We start with an antibody Fv and its target, a glyoxalase sequence from Gammaproteobacteria.

The target: MREQAENFVMHLLVEDVDAWHRHLSESGLTERFAVRMGDLVDQPWGMREFVLFDPSGVLWHIAQNI

The starting design: VH: QVQLVQSGAEVKKPGSSVKVSCKASGGTFSYFFMSWVRQAPGQGLEWMGWIFLVLDLTNYAQKFQGRVIITADESSNTAYMELNSLKSEDTAVYYCAKTDFGRGGGSDSEQRFALDIWGQGTMVTVSS VL: DIVLTQTPLSLPVSLGDQASISCRSSQSLLNSNGNTYLHWYLQKPGQSPKLLIYKVSNRDSGVPDRFSGSGSGTDFTLKISRVEAEDLGVYFCSQIGSLFRTTFGAGTKLELK

Nothing here is measured: both structures and outcomes are computed predictions. Numbering is sequential along each chain. Antibody residues are marked heavy or light, and unmarked residues are the target's.

Heavy W50, heavy L57 and light L99 sit against the helix carrying W20 and H23. Heavy F101, heavy F113 and light F100 cover L12 on a strand, while heavy Y31 rests on W60 and hydrogen-bonds to D54.

## Heavy G104S

Heavy G104S is predicted to bind on par with the start, which remains our working design. Glycine and serine alike only graze V9 and M10.

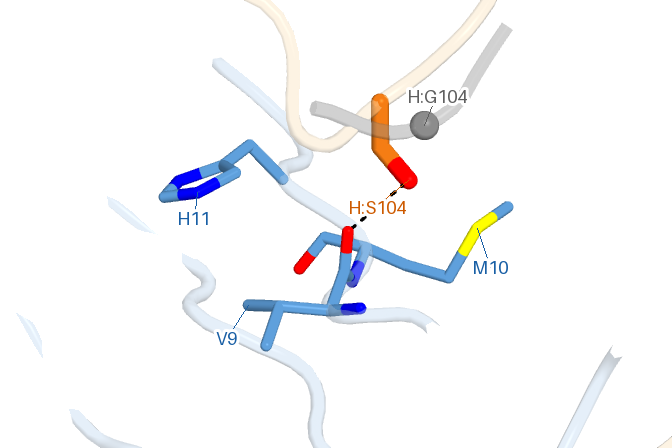
Heavy G104S near V9, M10 and H11, with the old side chain gray, the new one orange and target residues blue. These views use one predicted model apiece and draw its polar contacts as dashes; the text counts only contacts that most of the models share.

## Heavy L57V, G102K, G105D and D108F

The mutant with heavy L57V, G102K, G105D and D108F shows improved predicted binding and becomes the working design. The valine keeps L24 and trades H23 for S27, while the lysine and the new aspartate make little or no contact. Heavy F108 lies on H11 and L13, where its predecessor had no steady partner. That added hydrophobic cover plausibly helps, but we cannot credit one mutation.

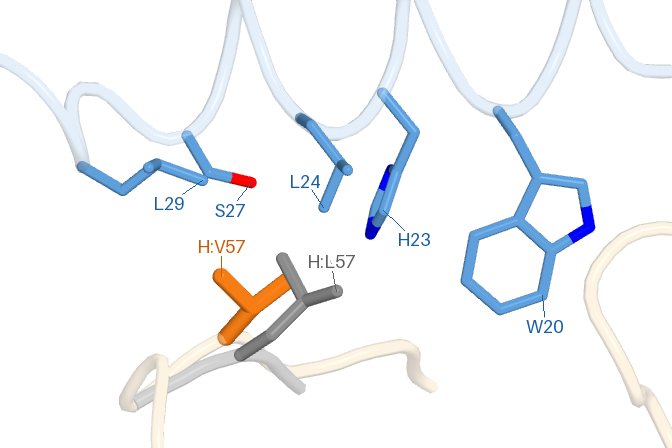
Heavy L57V beside H23, L24 and S27.

## Heavy Y31D, S107G, Q111L and F113Y

For heavy Y31D, S107G, Q111L and F113Y together, the predicted effect is neutral. Heavy 31 gives up D54 and W60, heavy 111 loses its backbone hydrogen bonds, and heavy 107 stops brushing H11. Meanwhile, the new tyrosine bonds to the L13 backbone. Gains and losses may cancel, and we keep none of the four.

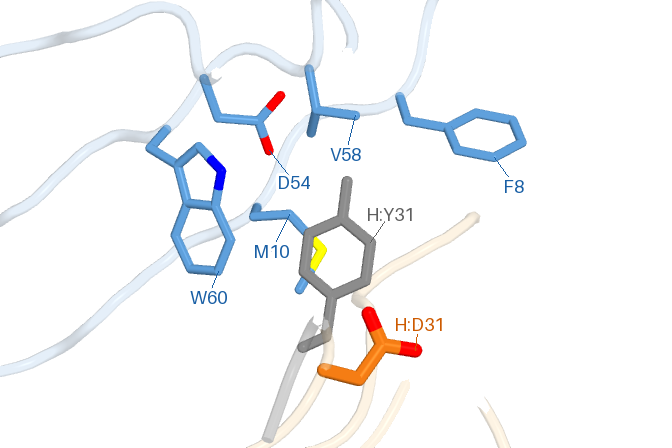
Heavy Y31D near D54, V58 and W60.

## Heavy R103K

If you make heavy R103K, modelled binding stays put. Either long, positive side chain lies along F8 and M10, and small gains nearby make no evident difference. Arginine stays.

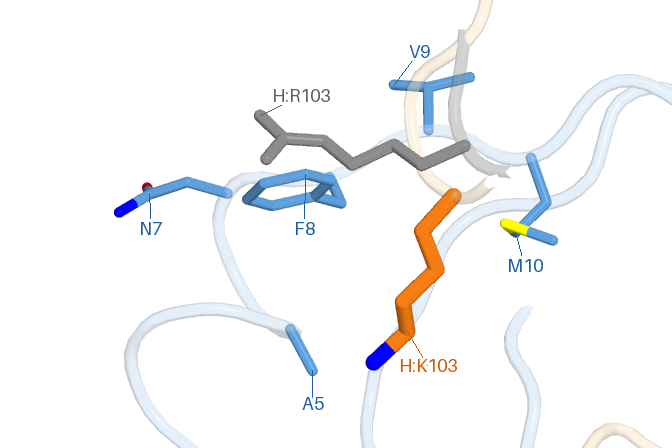
Heavy R103K beside F8 and M10.

## Heavy W50M with light N31D, L99G and F100V

Combining heavy W50M with light N31D, L99G and F100V is predicted to perform far worse than the working design. No reliable pose emerges, so we can read only the old contacts. Light N31 bonded to E15, and the other three all touched W20. Shrinking them together probably uncovers that tryptophan.

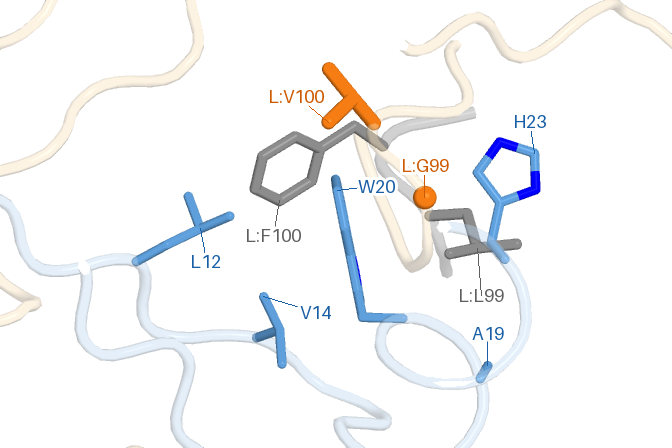
Light L99G and F100V, laid onto the earlier design's pose, near L12, W20 and H23.

## Light L30K

With light L30K, predicted affinity rises above the working design, and we carry it forward. Neither residue holds a steady target contact, so there is no direct explanation. The effect may be indirect: light S32 gains hydrogen bonds to Q64 and the E15 backbone, and heavy F108 reaches L12.

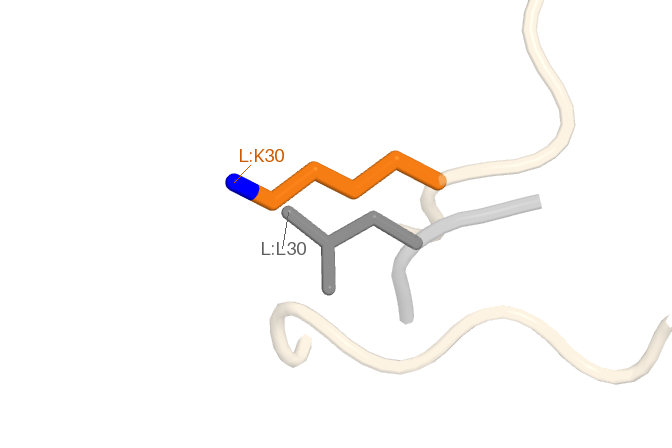
Light L30K, with no target residue close enough to draw.

## Heavy F52I and F113Y

Heavy F52I with F113Y is expected to bind tighter, and both join the working design. Heavy 52 moves from W60 to W20. The tyrosine keeps a ring on L12 and adds a hydrogen bond to the L13 backbone, a natural job for a hydroxyl beside a strand. We saw that bond in a neutral mutant too, and neither mutant isolates its worth.

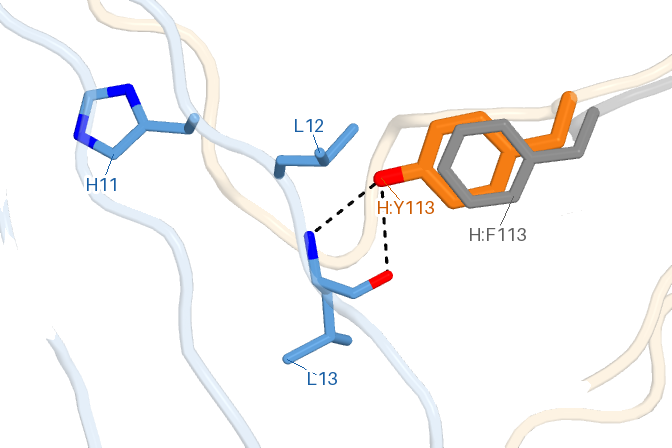
Heavy F113Y beside H11, L12 and L13.

## Light N31Y and S32T

The light N31Y and S32T mutant shows essentially unchanged predicted binding, so we leave it. The tyrosine adds contact with V14, and the threonine bonds to E15 and N65 instead of Q64. Light N33 loses its own hydrogen bonds, perhaps offsetting those gains.

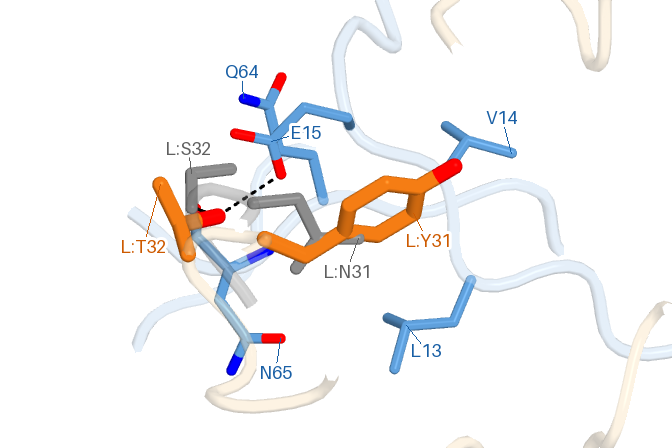
Light N31Y and S32T near V14, E15, Q64 and N65.

## Heavy R103K revisited

On the updated working design, heavy R103K again gets a neutral prediction. Lysine keeps M10 and adds F8, while light N33 loses hydrogen bonds. We stay with arginine.

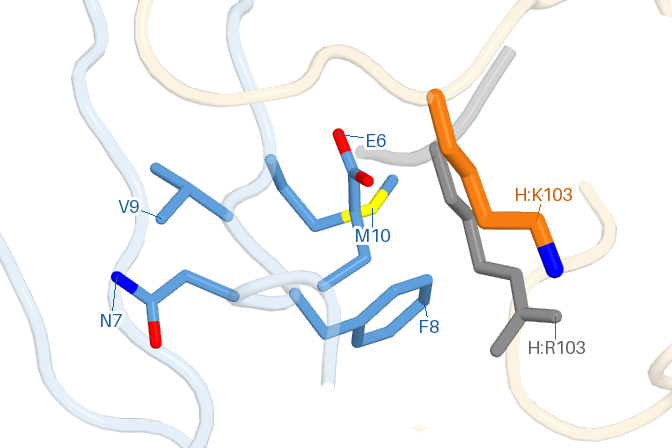
Heavy R103K near F8, V9 and M10.

## Light L99Y

Make light L99Y, and predicted binding drops sharply. Tyrosine touches A19, W20 and H23 just as leucine does, and even bonds to H23. But heavy V57 and heavy N59 lose helix contacts, suggesting that the larger ring disturbs the surrounding fit.

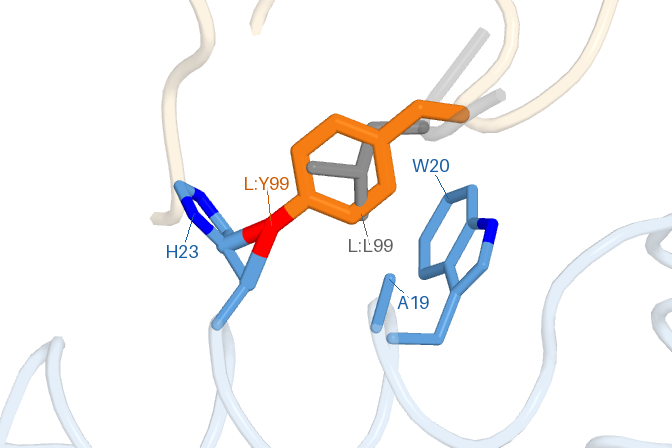
Light L99Y against A19, W20 and H23.

## Heavy F108L

Heavy F108L is modelled to perform on par with the working design and is not kept. Leucine holds H11 and L13 but lets go of L12, M47 and A63, so the ring's extra reach seems dispensable.

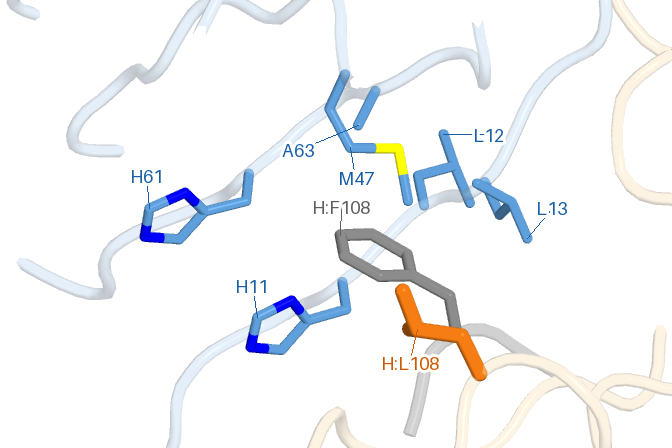
Heavy F108L near H11, L13, M47 and A63.

## Heavy V54H

With heavy V54H, computed affinity sinks far below the working design. Valine sits against D54, with a backbone hydrogen bond to R32. Histidine bonds to R2, D54 and S56, but heavy Y31 loses D54 and heavy I52 loses W20. The bigger, polar ring apparently makes its bonds at its neighbours' expense.

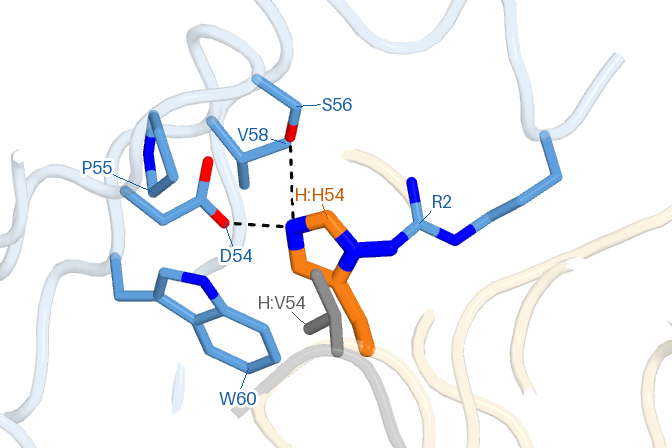
Heavy V54H near R2, D54 and S56.

## Light S32K and F100H

Light S32K with F100H is expected to bind about as tightly as the working design, which stands. Lysine gives up the bond to Q64. Histidine loses V14 but still covers L12 and W20, so another flat ring may suffice here.

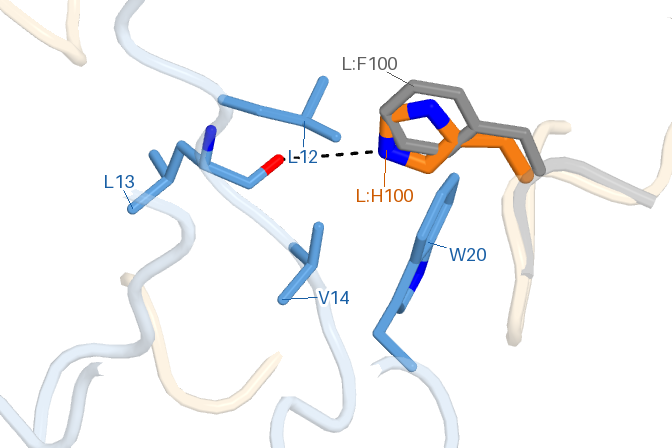
Light F100H near L12, V14 and W20.

## Heavy V57M, R103S and F108L with light F100N

The mutant with heavy V57M, R103S and F108L plus light F100N shows greatly reduced predicted binding and cannot be placed with confidence. Heavy F108L was tolerated alone, so suspicion falls on the others or the combination. Methionine might crowd L24, S27 and L29, serine might fall short of M10, and asparagine might expose L12 and W20.

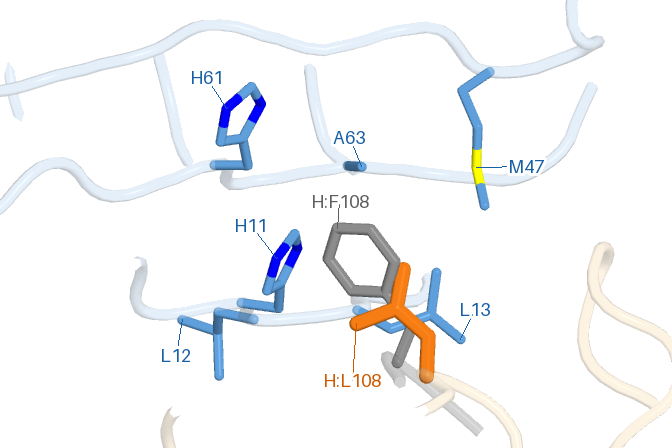
Heavy F108L with H11, L12, L13 and M47.

## Heavy Y31N and G106D

For heavy Y31N with G106D, the prediction is unfavorable. Asparagine loses the tyrosine's packing against M10, V58 and W60 and its bond to D54. Heavy G106 only skimmed H11, so the missing ring is the likelier cause, though it is not tested alone.

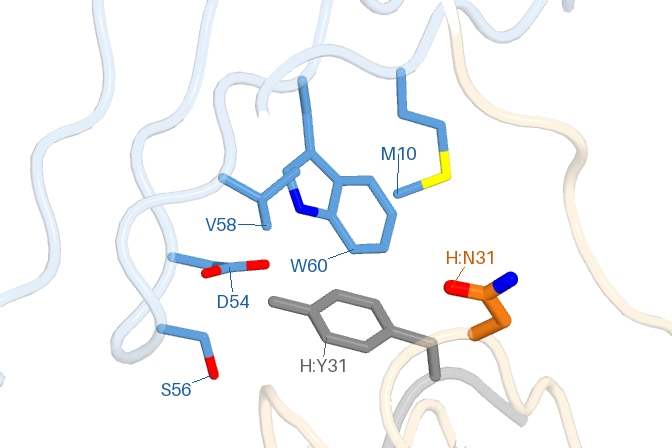
Heavy Y31N near M10, D54, V58 and W60.

## Heavy D56G and N59H with light N33Y and F100Y

If you combine heavy D56G and N59H with light N33Y and F100Y, modelled binding goes down. The two heavy positions keep similar contacts. Light Y33 lacks the asparagine's hydrogen bonds, and light Y100 bonds to the L13 backbone while heavy Y113 slips off L12. Neutral mutants also lose those light N33 bonds, so the cause is unclear.

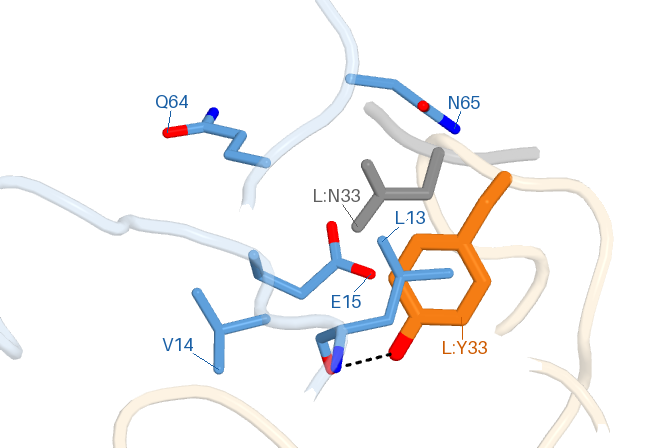
Light N33Y near L13, V14 and N65.

## Heavy G106Q

Heavy G106Q is predicted to perform level with the working design, so glycine stays. It only brushes H11, and glutamine finds no lasting partner.

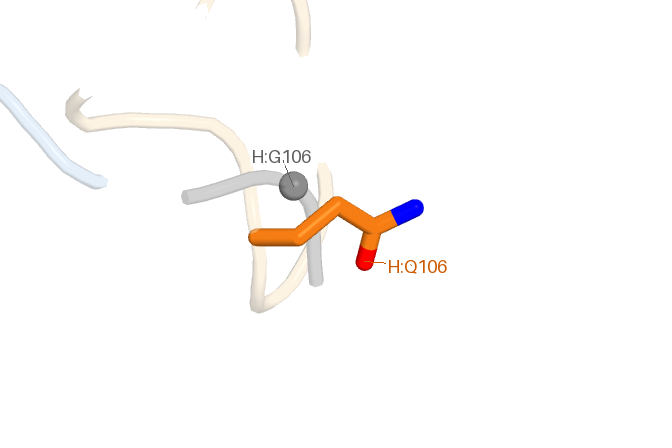
Heavy G106Q, with no target residue near enough to show.

## Heavy F33W

With heavy F33W, predicted affinity stays about level, and we keep phenylalanine. Tryptophan turns a glancing touch on W20 into packing against L12 and W20, but more contact brings no clear benefit.

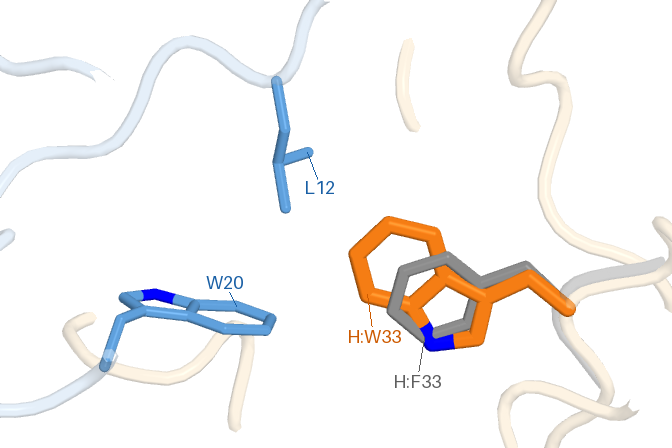
Heavy F33W beside L12 and W20.

## What this target wants

The best design carries heavy F52I, L57V, G102K, G105D, D108F and F113Y, plus light L30K. It is predicted to bind far better than the start, with a confidently modelled interface.

Its sequence: VH: QVQLVQSGAEVKKPGSSVKVSCKASGGTFSYFFMSWVRQAPGQGLEWMGWIILVLDVTNYAQKFQGRVIITADESSNTAYMELNSLKSEDTAVYYCAKTDFKRGDGSFSEQRYALDIWGQGTMVTVSS VL: DIVLTQTPLSLPVSLGDQASISCRSSQSLKNSNGNTYLHWYLQKPGQSPKLLIYKVSNRDSGVPDRFSGSGSGTDFTLKISRVEAEDLGVYFCSQIGSLFRTTFGAGTKLELK

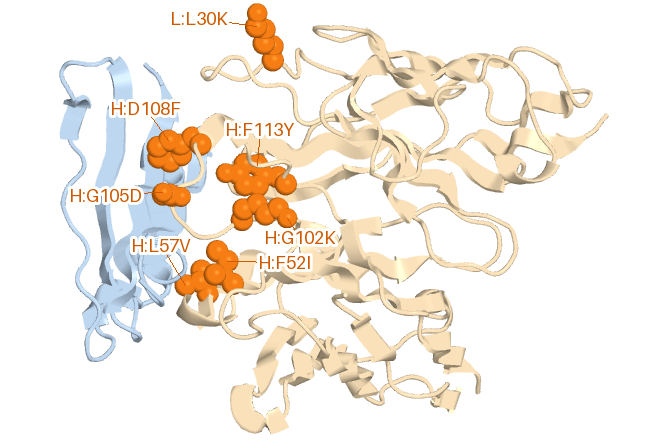
The final complex, target pale blue and binder pale orange, with side chains that differ from the start as orange spheres.

The predictions favor hydrophobic cover along the strand from M10 to L13, supplied by heavy F101, phenylalanine or leucine at heavy 108, and heavy Y113 with its bond to the backbone. Arginine or lysine serves at heavy 103. On the helix, they favor aliphatic side chains at heavy 52, heavy 57 and light 99, beside rings at heavy 50 and light 100. Around D54 and W60, they favor tyrosine at heavy 31 and a compact valine at heavy 54. Lysine at light 30 appears to help indirectly.

Several of these preferences rest on grouped mutations, as does the warning against stripping cover from W20. The clearest things to avoid are tyrosine at light 99 and histidine at heavy 54: each adds bulk and hydrogen bonding, yet is predicted to weaken binding greatly.